# Substitutions in a minibinder against a sponge glutaredoxin domain-containing protein

The target is a glutaredoxin domain-containing protein from Porifera.

Target sequence: MAAKELVDKILKENKVAVFSKSYCPYCKMAKASLNETGVKYYLMEMEDRPDCDAIQNYLAQLTGGRTVPRVFIGGVCIGGGSETQEMQRSGELVAKLKEVGAL

Starting binder sequence: QNFFSDEEFERAFFRRLEEWKDLLLEALRNGDRAGFAEIYRQMQDDFSIEEYDPEIIELFSDDALLKLKTEDDLDDFFERRAEDFREFFRELFQ

Predicted structure:
């Protein structure tokens, strides 16, 4: 399955999705922030996937960056780990999750 | 949901850091300076260095790459970076 088709399917089927590498600290930060809300989210740890680079290239086309994490709520990228944590600290993360029906 | 303990995370991180060091060391021993620079750039991308604080970005800069000429340079670089990341993780996760 091509990277575009795979990512588009994930975003269509999941209200919250995180594209991640398990050894990246900002990915850990994003996951921790989401876990604090209790939300269920799709998680791809992509470092050992043969299509990792293709997925990152497509994510760059969608969001303007190939870095991890890429965090999506309601099919819209909210940014990476710092943005997710900032939204959690402000209460905006819970509000957004409720808005899209994830909470 | 899907998360690593702090201990599991640090083990995965430092294992990955060591894997990059080994690739750079092999290129250095082979005299492959172009390959060395490409591997260094791939390491920056793999860790998403541009998402880090400016101090960390500077430590993994292209200027830092230009100073990595011997095996001792490479060993010193990775030893110092490991210490920097341990401090960074302590602050970030505590």
């Amino acid at each position: 399955m091509a990277a575009k088709e795979l990512v588009d399917k994930i975003l269509k089927e999941n209200k919250v999705a995180v594209f991640s590498k398990s050894y990246c600290p900002y990915c850990k930060m994003a996951k921790a922030s989401l876990n604090e809300t209790g939300v269920k989210y799709y998680l791809m740890e992509m470092e050992d996937r043969p299509d990792c680079d293709a997925i990152q290239n497509y994510l760059a086309q969608l969001t303007g960056g190939r870095t991890v994490p890429r965090v999506f709520i309601g099919g819209v990228c909210i940014g990476g780990g710092s943005e997710t944590q900032e939204m959690q600290r402000s209460g905006e993360l819970v509000a957004k999750l409720k808005e899209v029906g994830a909470l | 949901q899907n998360f690593f303990s702090d201990e599991e995370f640090e083990r995965a991180f430092f294992r990955r850091l060591e894997e990059w060091k080994d690739l750079l060391l092999e290129a250095l021993r082979n005299g492959d300076r172009a390959g060395f620079a490409e591997i260094y750039r791939q390491m920056q991308d793999d860790f998403s260095i541009e998402e880090y604080d400016p101090e960390i970005i500077e430590l993994f800069s292209d200027d830092a790459l230009l100073k990595l000429k011997t095996e001792d340079d490479l060993d010193d670089f990775f030893e110092r970076r490991a210490e920097d990341f341990r401090e960074f993780f302590r602050e970030l996760f505590q």

All structures, and all effects of substitutions on binding, are computed rather than measured.

## Trial 1: F88->D/F93->Y

Each trial modifies the parent, the best design so far, which is initially the starting binder. In its fifth helix, F88 rests against target P25, and F93 against target P25 and K28. Replacing both is predicted to be severely damaging, and the parent is kept. The variant has no reliable modelled position on the target. A carboxylate probably suits the nonpolar proline ring poorly, although the added tyrosine hydroxyl may also contribute.

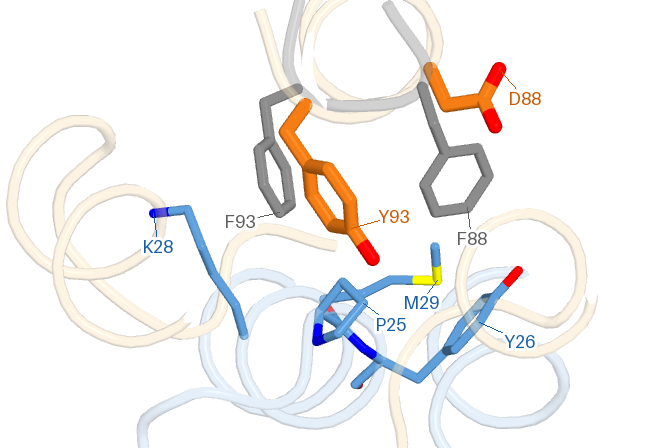
F88->D/F93->Y is overlaid on the parent's pose, with old side chains in gray, new ones in orange and target P25, Y26, K28 and M29 in blue. In every panel, a dashed line is a polar contact in that particular model; only those that persist from model to model count as bonds in the text.

## Trial 2: F47->M/F89->Y

Binder F47, in helix 2, contacts target Y23, while binder F89, in helix 5, contacts target P25. The pair is predicted to be very damaging and is discarded. Neither new residue maintains contact with the target. Methionine lacks the flat ring and tyrosine adds a polar group, so either could disturb close nonpolar packing.

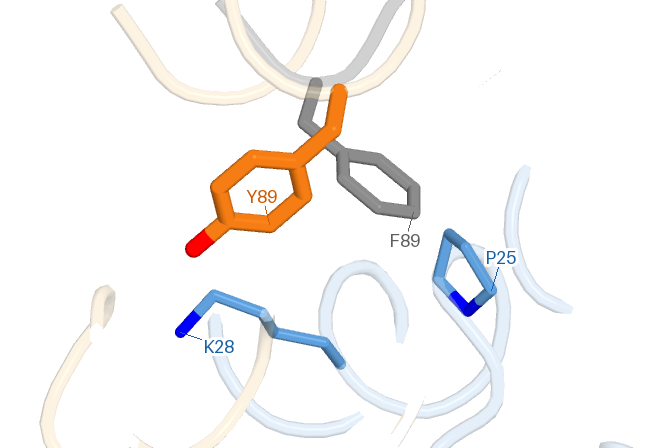
F89->Y is shown with target P25 and K28.

## Trial 3: R16->V/D46->R

Binder R16 in helix 1 and D46 in helix 2 both lie against target Y23 and hydrogen-bond to it; D46 also forms a salt bridge with target K21. The prediction is one of severe damage, so the parent stands. No dependable complex emerges. Valine cannot supply a side-chain hydrogen bond, and the new arginine would face a like-charged lysine, both plausible causes.

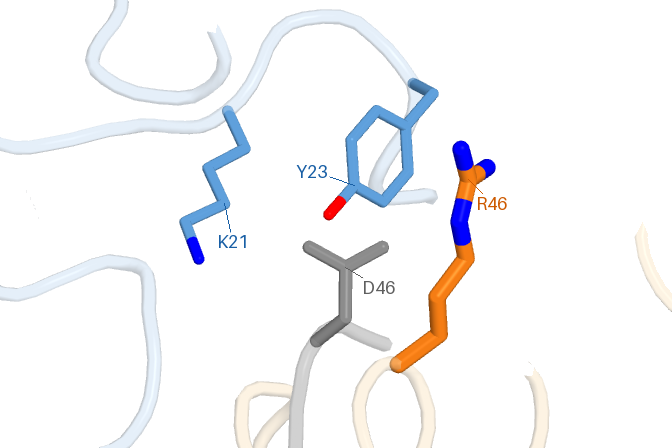
D46->R appears beside target K21 and Y23.

## Trial 4: Q1->T/A12->D

At the binder's N terminus, Q1 hydrogen-bonds to the backbone of target V39. Binder A12, in helix 1, only grazes target Y23. These substitutions are predicted to be highly damaging and are dropped. T1 finds no lasting partner, and D12 remains at the edge of target Y23. Threonine may be too short to reach, or aspartate may be costly beside an aromatic ring, but such small contact changes do not fully explain so large an effect.

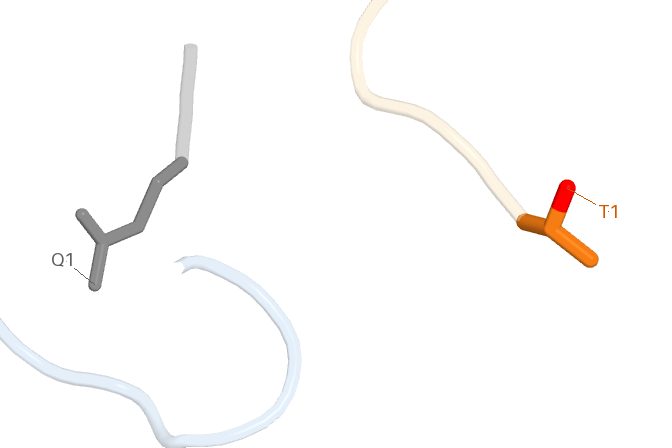
Q1->T is shown with the parent overlaid on the new pose and no target residue near enough to draw.

## Trial 5: D45->E/F89->Y

Binder D45, in helix 2, lies against target R66 in a salt bridge, and binder F89 meets target P25. Although both substitutions are conservative, together they are predicted to be severely damaging, and neither is retained. The binder cannot be placed with confidence. Glutamate keeps the charge but may misalign it. F89->Y is shared with trial 2, which casts suspicion on the hydroxyl without isolating its effect.

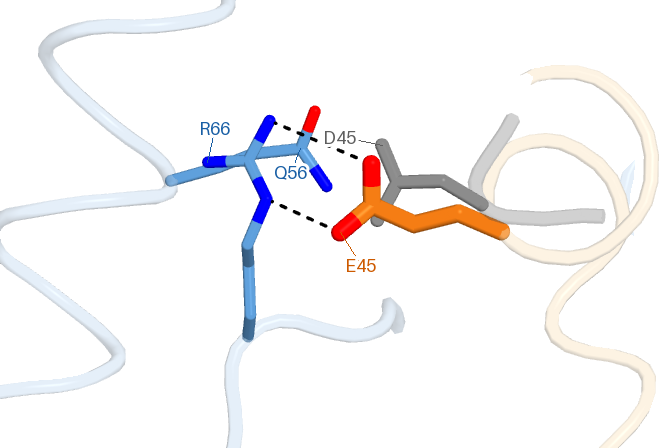
D45->E is drawn with target Q56 and R66.

## Trial 6: D6->E/D45->N

Binder D6, in helix 1, forms a salt bridge with target K28, as binder D45 does with target R66. Heavy damage is predicted, leaving the parent in place. E6 scarcely reaches target K28, and N45 has no persistent contact. Binder E51 gains packing with target V68, and binder L92 with target P25 and Y26. However, binder R16 and D46 lose their hydrogen bonds to target Y23, and the bridge to target K21 disappears. The polar interactions may therefore depend on one another for alignment.

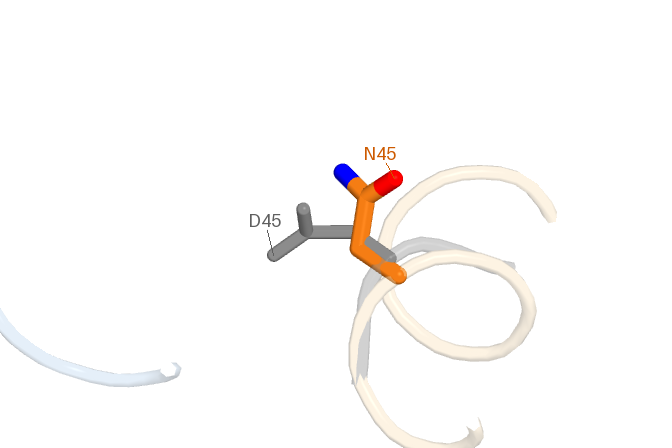
D45->N is shown with the parent superimposed on the new pose and no target residue within drawing range.

## Trial 7: S48->F/Y52->V

In the binder loop after helix 2, S48 touches target T67 and hydrogen-bonds to the backbone of target V68. Binder Y52 covers target P25 and Y26. The variant is predicted to be very damaging and is set aside. The binder shifts, and neither new side chain stays in contact. Binder A12 settles against target Y23, but the bridge to target R66 and binder E51's hold on target T67 are lost. Phenylalanine probably fits poorly where a small residue approaches the backbone, while valine lacks tyrosine's reach.

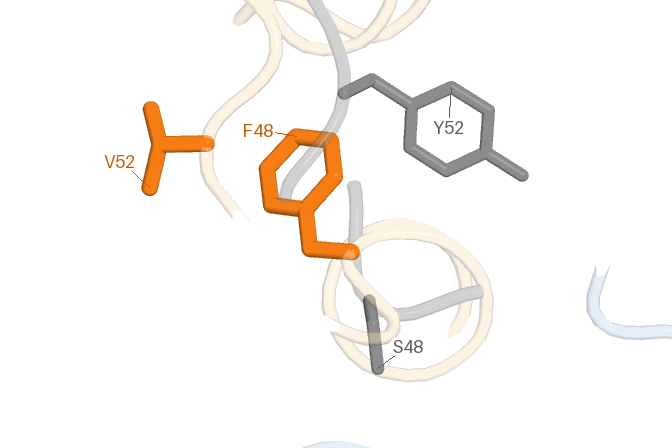
S48->F/Y52->V is shown with the parent laid over the new pose and no target residue close enough to include.

## Trial 8: S5->V/Y52->I

Binder S5, just before helix 1, brushes target K28, and binder Y52 rests on target P25 and Y26. This combination is predicted to be strongly damaging, so the parent continues. V5 makes no stable contact, I52 only skims target Y26, and binder E51 loses its packing on that ring, although binder D6 gains packing on target K28. Together with trial 7, this suggests that a branched aliphatic residue replaces the tyrosine poorly.

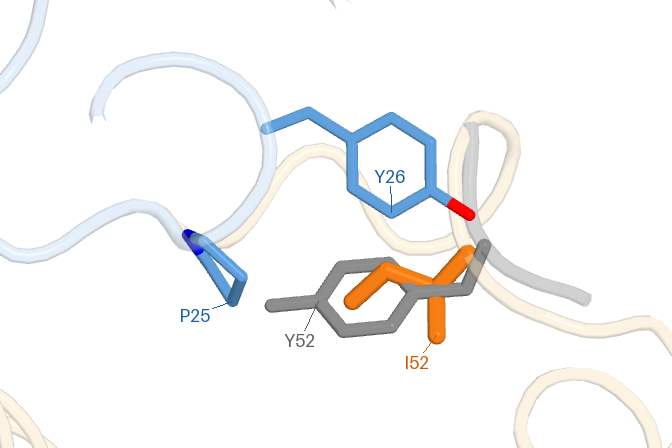
Y52->I is seen with target P25 and Y26.

## Trial 9: F9->G/Y52->I

From helix 1, binder F9 spans target Y23, C24, P25 and K28, while binder Y52 meets target P25 and Y26. Severe damage is predicted, and the pair is rejected. The variant adopts no trustworthy pose. Removing both rings probably strips too much packing from around target P25, and glycine may also destabilize the helix.

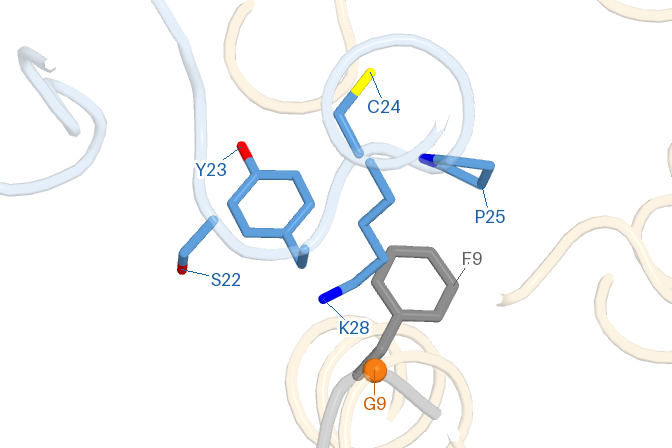
F9->G is displayed with target S22, Y23, C24, P25 and K28.

## Trial 10: E51->D/L92->F

Binder loop residue E51 contacts target Y26 and T67, hydrogen-bonding to the latter. Binder L92, in helix 5, touches target M29. The pair is predicted to be advantageous, and this variant becomes the parent. D51 gives up target Y26 but preserves the packing and hydrogen bond with target T67. F92 extends across target P25, Y26 and M29. The larger ring plausibly covers this nonpolar patch more fully while the shorter acid still anchors the loop, though their contributions cannot be separated.

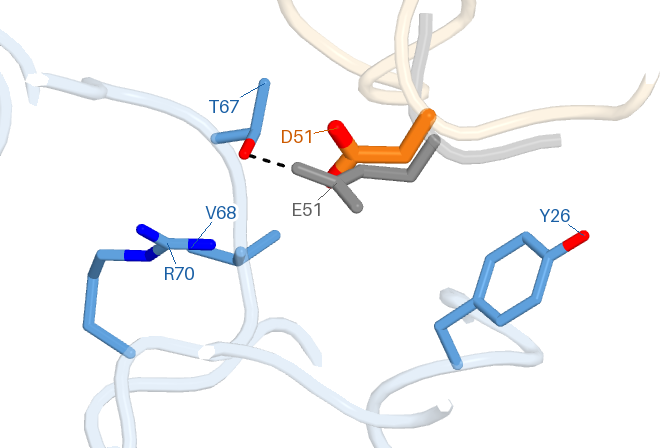
E51->D is shown among target Y26, T67, V68 and R70.

## Trial 11: F3->S/R16->E

Binder F3, in the N-terminal loop, makes glancing contact with target N35, and binder R16 packs and hydrogen-bonds with target Y23. Changing them is predicted to be highly damaging, and the trial 10 parent remains. No convincing bound arrangement is found. Charge reversal would put an acid near target E47 and D48, making repulsion a likely factor alongside any cost of losing the F3 ring.

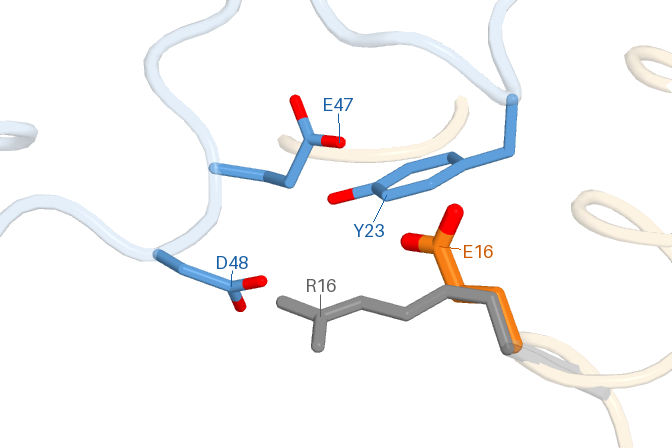
R16->E is overlaid on the parent's pose beside target Y23, E47 and D48.

## Trial 12: D45->S/S48->G

Binder D45 pairs with target R66 but also lies near the like-charged target D53. Binder S48 contacts target T67 and the V68 backbone. The substitutions are predicted to be very damaging and are not adopted.

In a shifted pose, S45 packs against target R66 and T67 and hydrogen-bonds to R66 and, backbone to backbone, to V68. G48 touches the target only lightly. Binder E50 gains a hydrogen bond to target T67, and binder D51 to target G81 and S82. Meanwhile, binder F4 and D6 lose their polar links to target K28, and binder F13 leaves target Y23. The new bonds apparently cannot repay losses elsewhere.

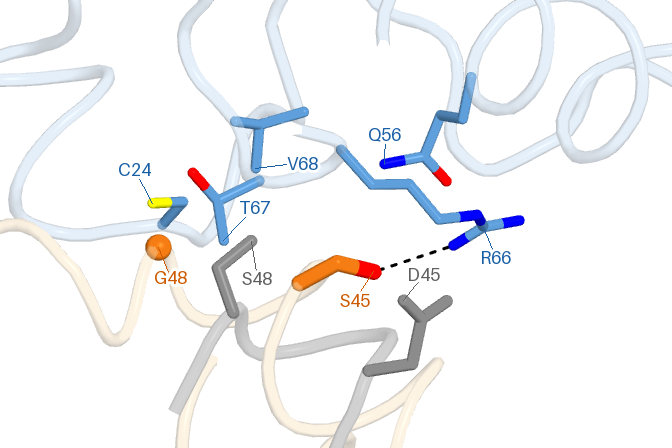
D45->S/S48->G appears with target C24, Q56, R66, T67 and V68.

## Trial 13: F9->G/E50->D

Binder F9 lies across target Y23, C24, P25 and K28, and binder loop residue E50 leans on target T67. The predicted effect is severely damaging, so the parent is unchanged. The binder's placement becomes uncertain. As in trial 9, glycine may leave a gap or loosen helix 1, but shortening E50 could matter too.

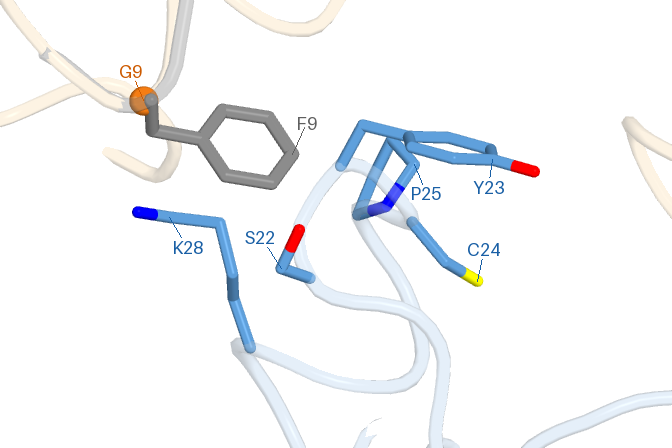
F9->G is pictured against target S22, Y23, C24, P25 and K28.

## Trial 14: R16->N/F47->W

Binder R16 and F47 both press against target Y23, with R16 adding a hydrogen bond. Their replacement is predicted to be strongly damaging and is not carried forward. No reliable pose is obtained. Asparagine may be too short to reach the tyrosine, and tryptophan too bulky to fit beside it.

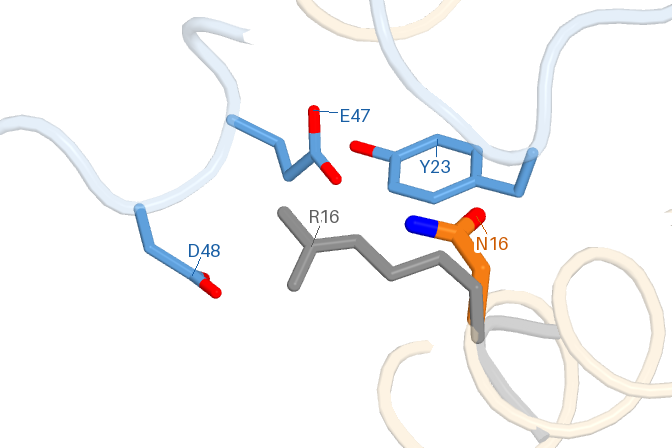
R16->N is superimposed on the parent's pose with target Y23, E47 and D48.

## Trial 15: Q1->Y/D51->P

In this parent, binder Q1 rests on target Y41, and binder D51 touches and hydrogen-bonds to target T67. Major damage is predicted, and the parent is retained. The modelled complex is too uncertain to assign contacts. Proline removes the hydrogen-bonding carboxylate and may distort the loop; the terminal tyrosine's part is unclear.

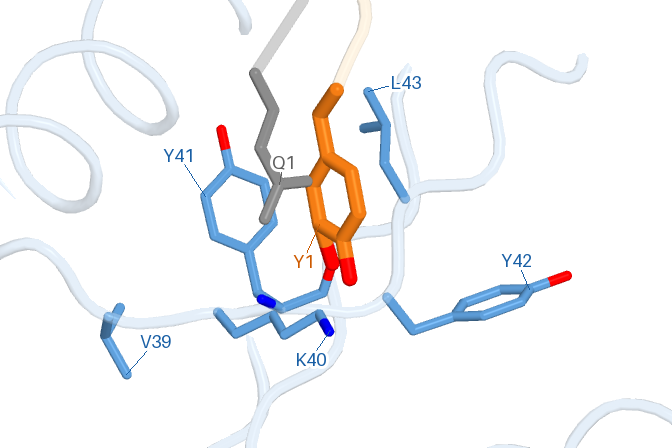
Q1->Y is shown alongside target V39, K40, Y41, Y42 and L43.

## Trial 16: F3->L/F9->V

Binder F3 hardly reaches target N35, whereas binder F9 contacts target Y23, C24, P25 and K28. Together the substitutions are predicted to be advantageous, and both enter the parent. L3 nestles against target K28, K31 and A32, while V9 retains target Y23 and K28. Binder Q1 gains a hydrogen bond to the backbone of target Y41, binder A12 packs against target Y23, and binder F88 reaches target Y26. Packing recedes between binder F13 and target Y23, and between binder Y52 and target P25.

A better-seated N terminus may outweigh these losses. Position 9 evidently need not be aromatic here, although the glycine variants suggest that some nonpolar side chain is useful.

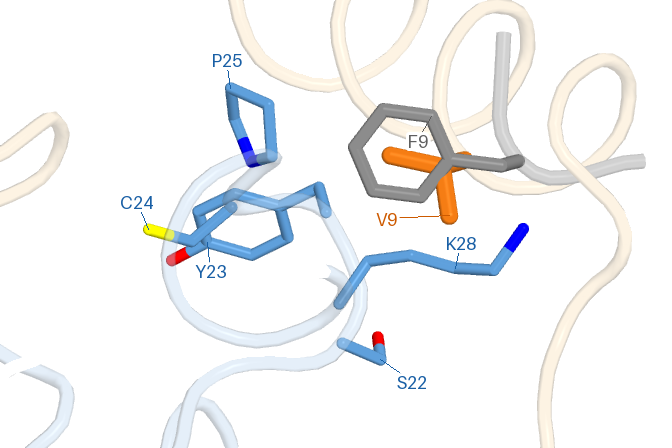
F9->V is drawn with target S22, Y23, C24, P25 and K28.

## Trial 17: F13->I/D51->K

Binder F13, in helix 1, now only grazes target Y23 and P25, while binder D51 holds target T67 through packing and a hydrogen bond. This pair is predicted to be severely damaging, so the trial 16 parent stays. The variant has no well-defined position on the target. Lysine's side chain cannot accept a hydrogen bond as glutamate and aspartate can, which may release the loop, though isoleucine could also disturb the helix.

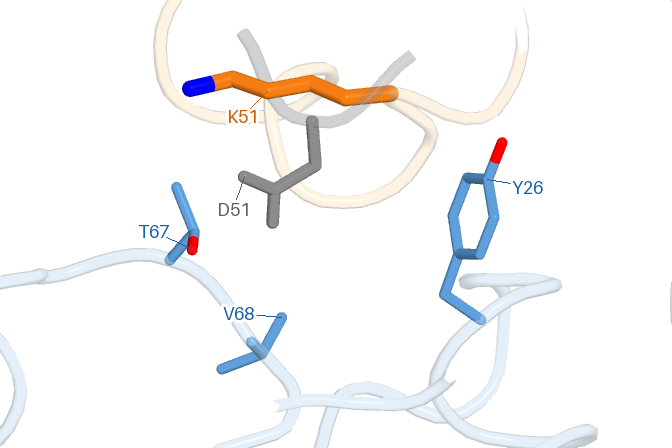
D51->K is laid over the parent's pose near target Y26, T67 and V68.

## Trial 18: F4->L/A12->L

Binder loop residue F4 touches target S22 and hydrogen-bonds through its backbone to target K28. Binder A12 sits against target Y23. The two leucines are predicted to be advantageous and are kept. L4 preserves the backbone hydrogen bond without the packing on target S22. L12 contacts target Y23, and binder F13 packs against that ring again. A larger nonpolar residue at position 12 may enclose the tyrosine better, consistent with the damage predicted for the aspartate variant in trial 4, although neither trial isolates this position.

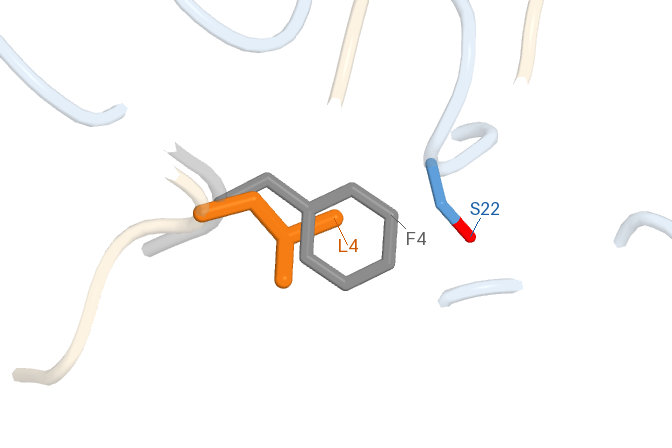
F4->L is shown next to target S22.

## The final design: F3->L/F4->L/F9->V/A12->L/E51->D/L92->F

The best design combines the substitutions of trials 10, 16 and 18, which together are predicted to be highly advantageous relative to the start. Its interface is modelled with confidence.

Final binder sequence: QNLLSDEEVERLFFRRLEEWKDLLLEALRNGDRAGFAEIYRQMQDDFSIEDYDPEIIELFSDDALLKLKTEDDLDDFFERRAEDFREFFREFFQ

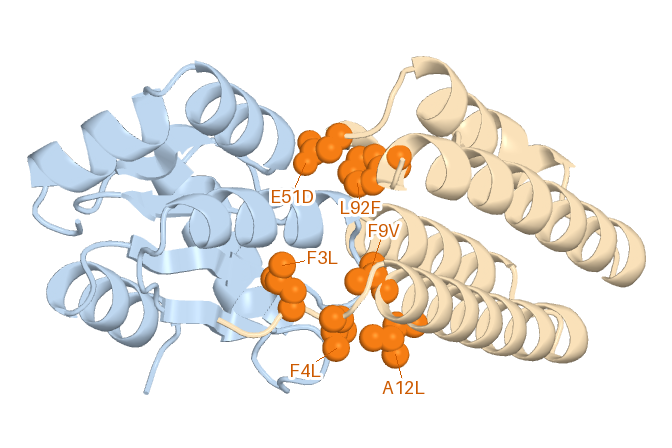
The whole final complex is shown with the target in pale blue, the binder in pale orange and side chains that differ from the start as orange spheres.

Because substitutions come in pairs, preferences at single positions are inferences. The predictions favor nonpolar cover for target Y23, P25, Y26 and M29. Binder V9, L12, F13 and F47 gather around target Y23, while the rings of binder Y52, F88, F89, F92 and F93 cover the patch centered on target P25. Aliphatic side chains serve well at binder positions 3, 4, 9 and 12, with L3 lying against the target helix and L4 contributing through its backbone.

Around this core, the predictions favor matched polar groups: aspartates at binder positions 6, 45 and 46 for target K28, R66 and K21, respectively, and arginine at binder position 16 for target Y23 and D48. They also favor serine at binder position 48 and an acid at 51 to engage target T67 and V68, and glutamine at position 1 beside target Y41. The changes to avoid, on these predictions, are reversing or removing those charges, adding polar groups to the nonpolar core, trimming binder Y52 to an aliphatic residue, and placing glycine at binder position 9 or 48, a bulky ring at 48, or proline at 51.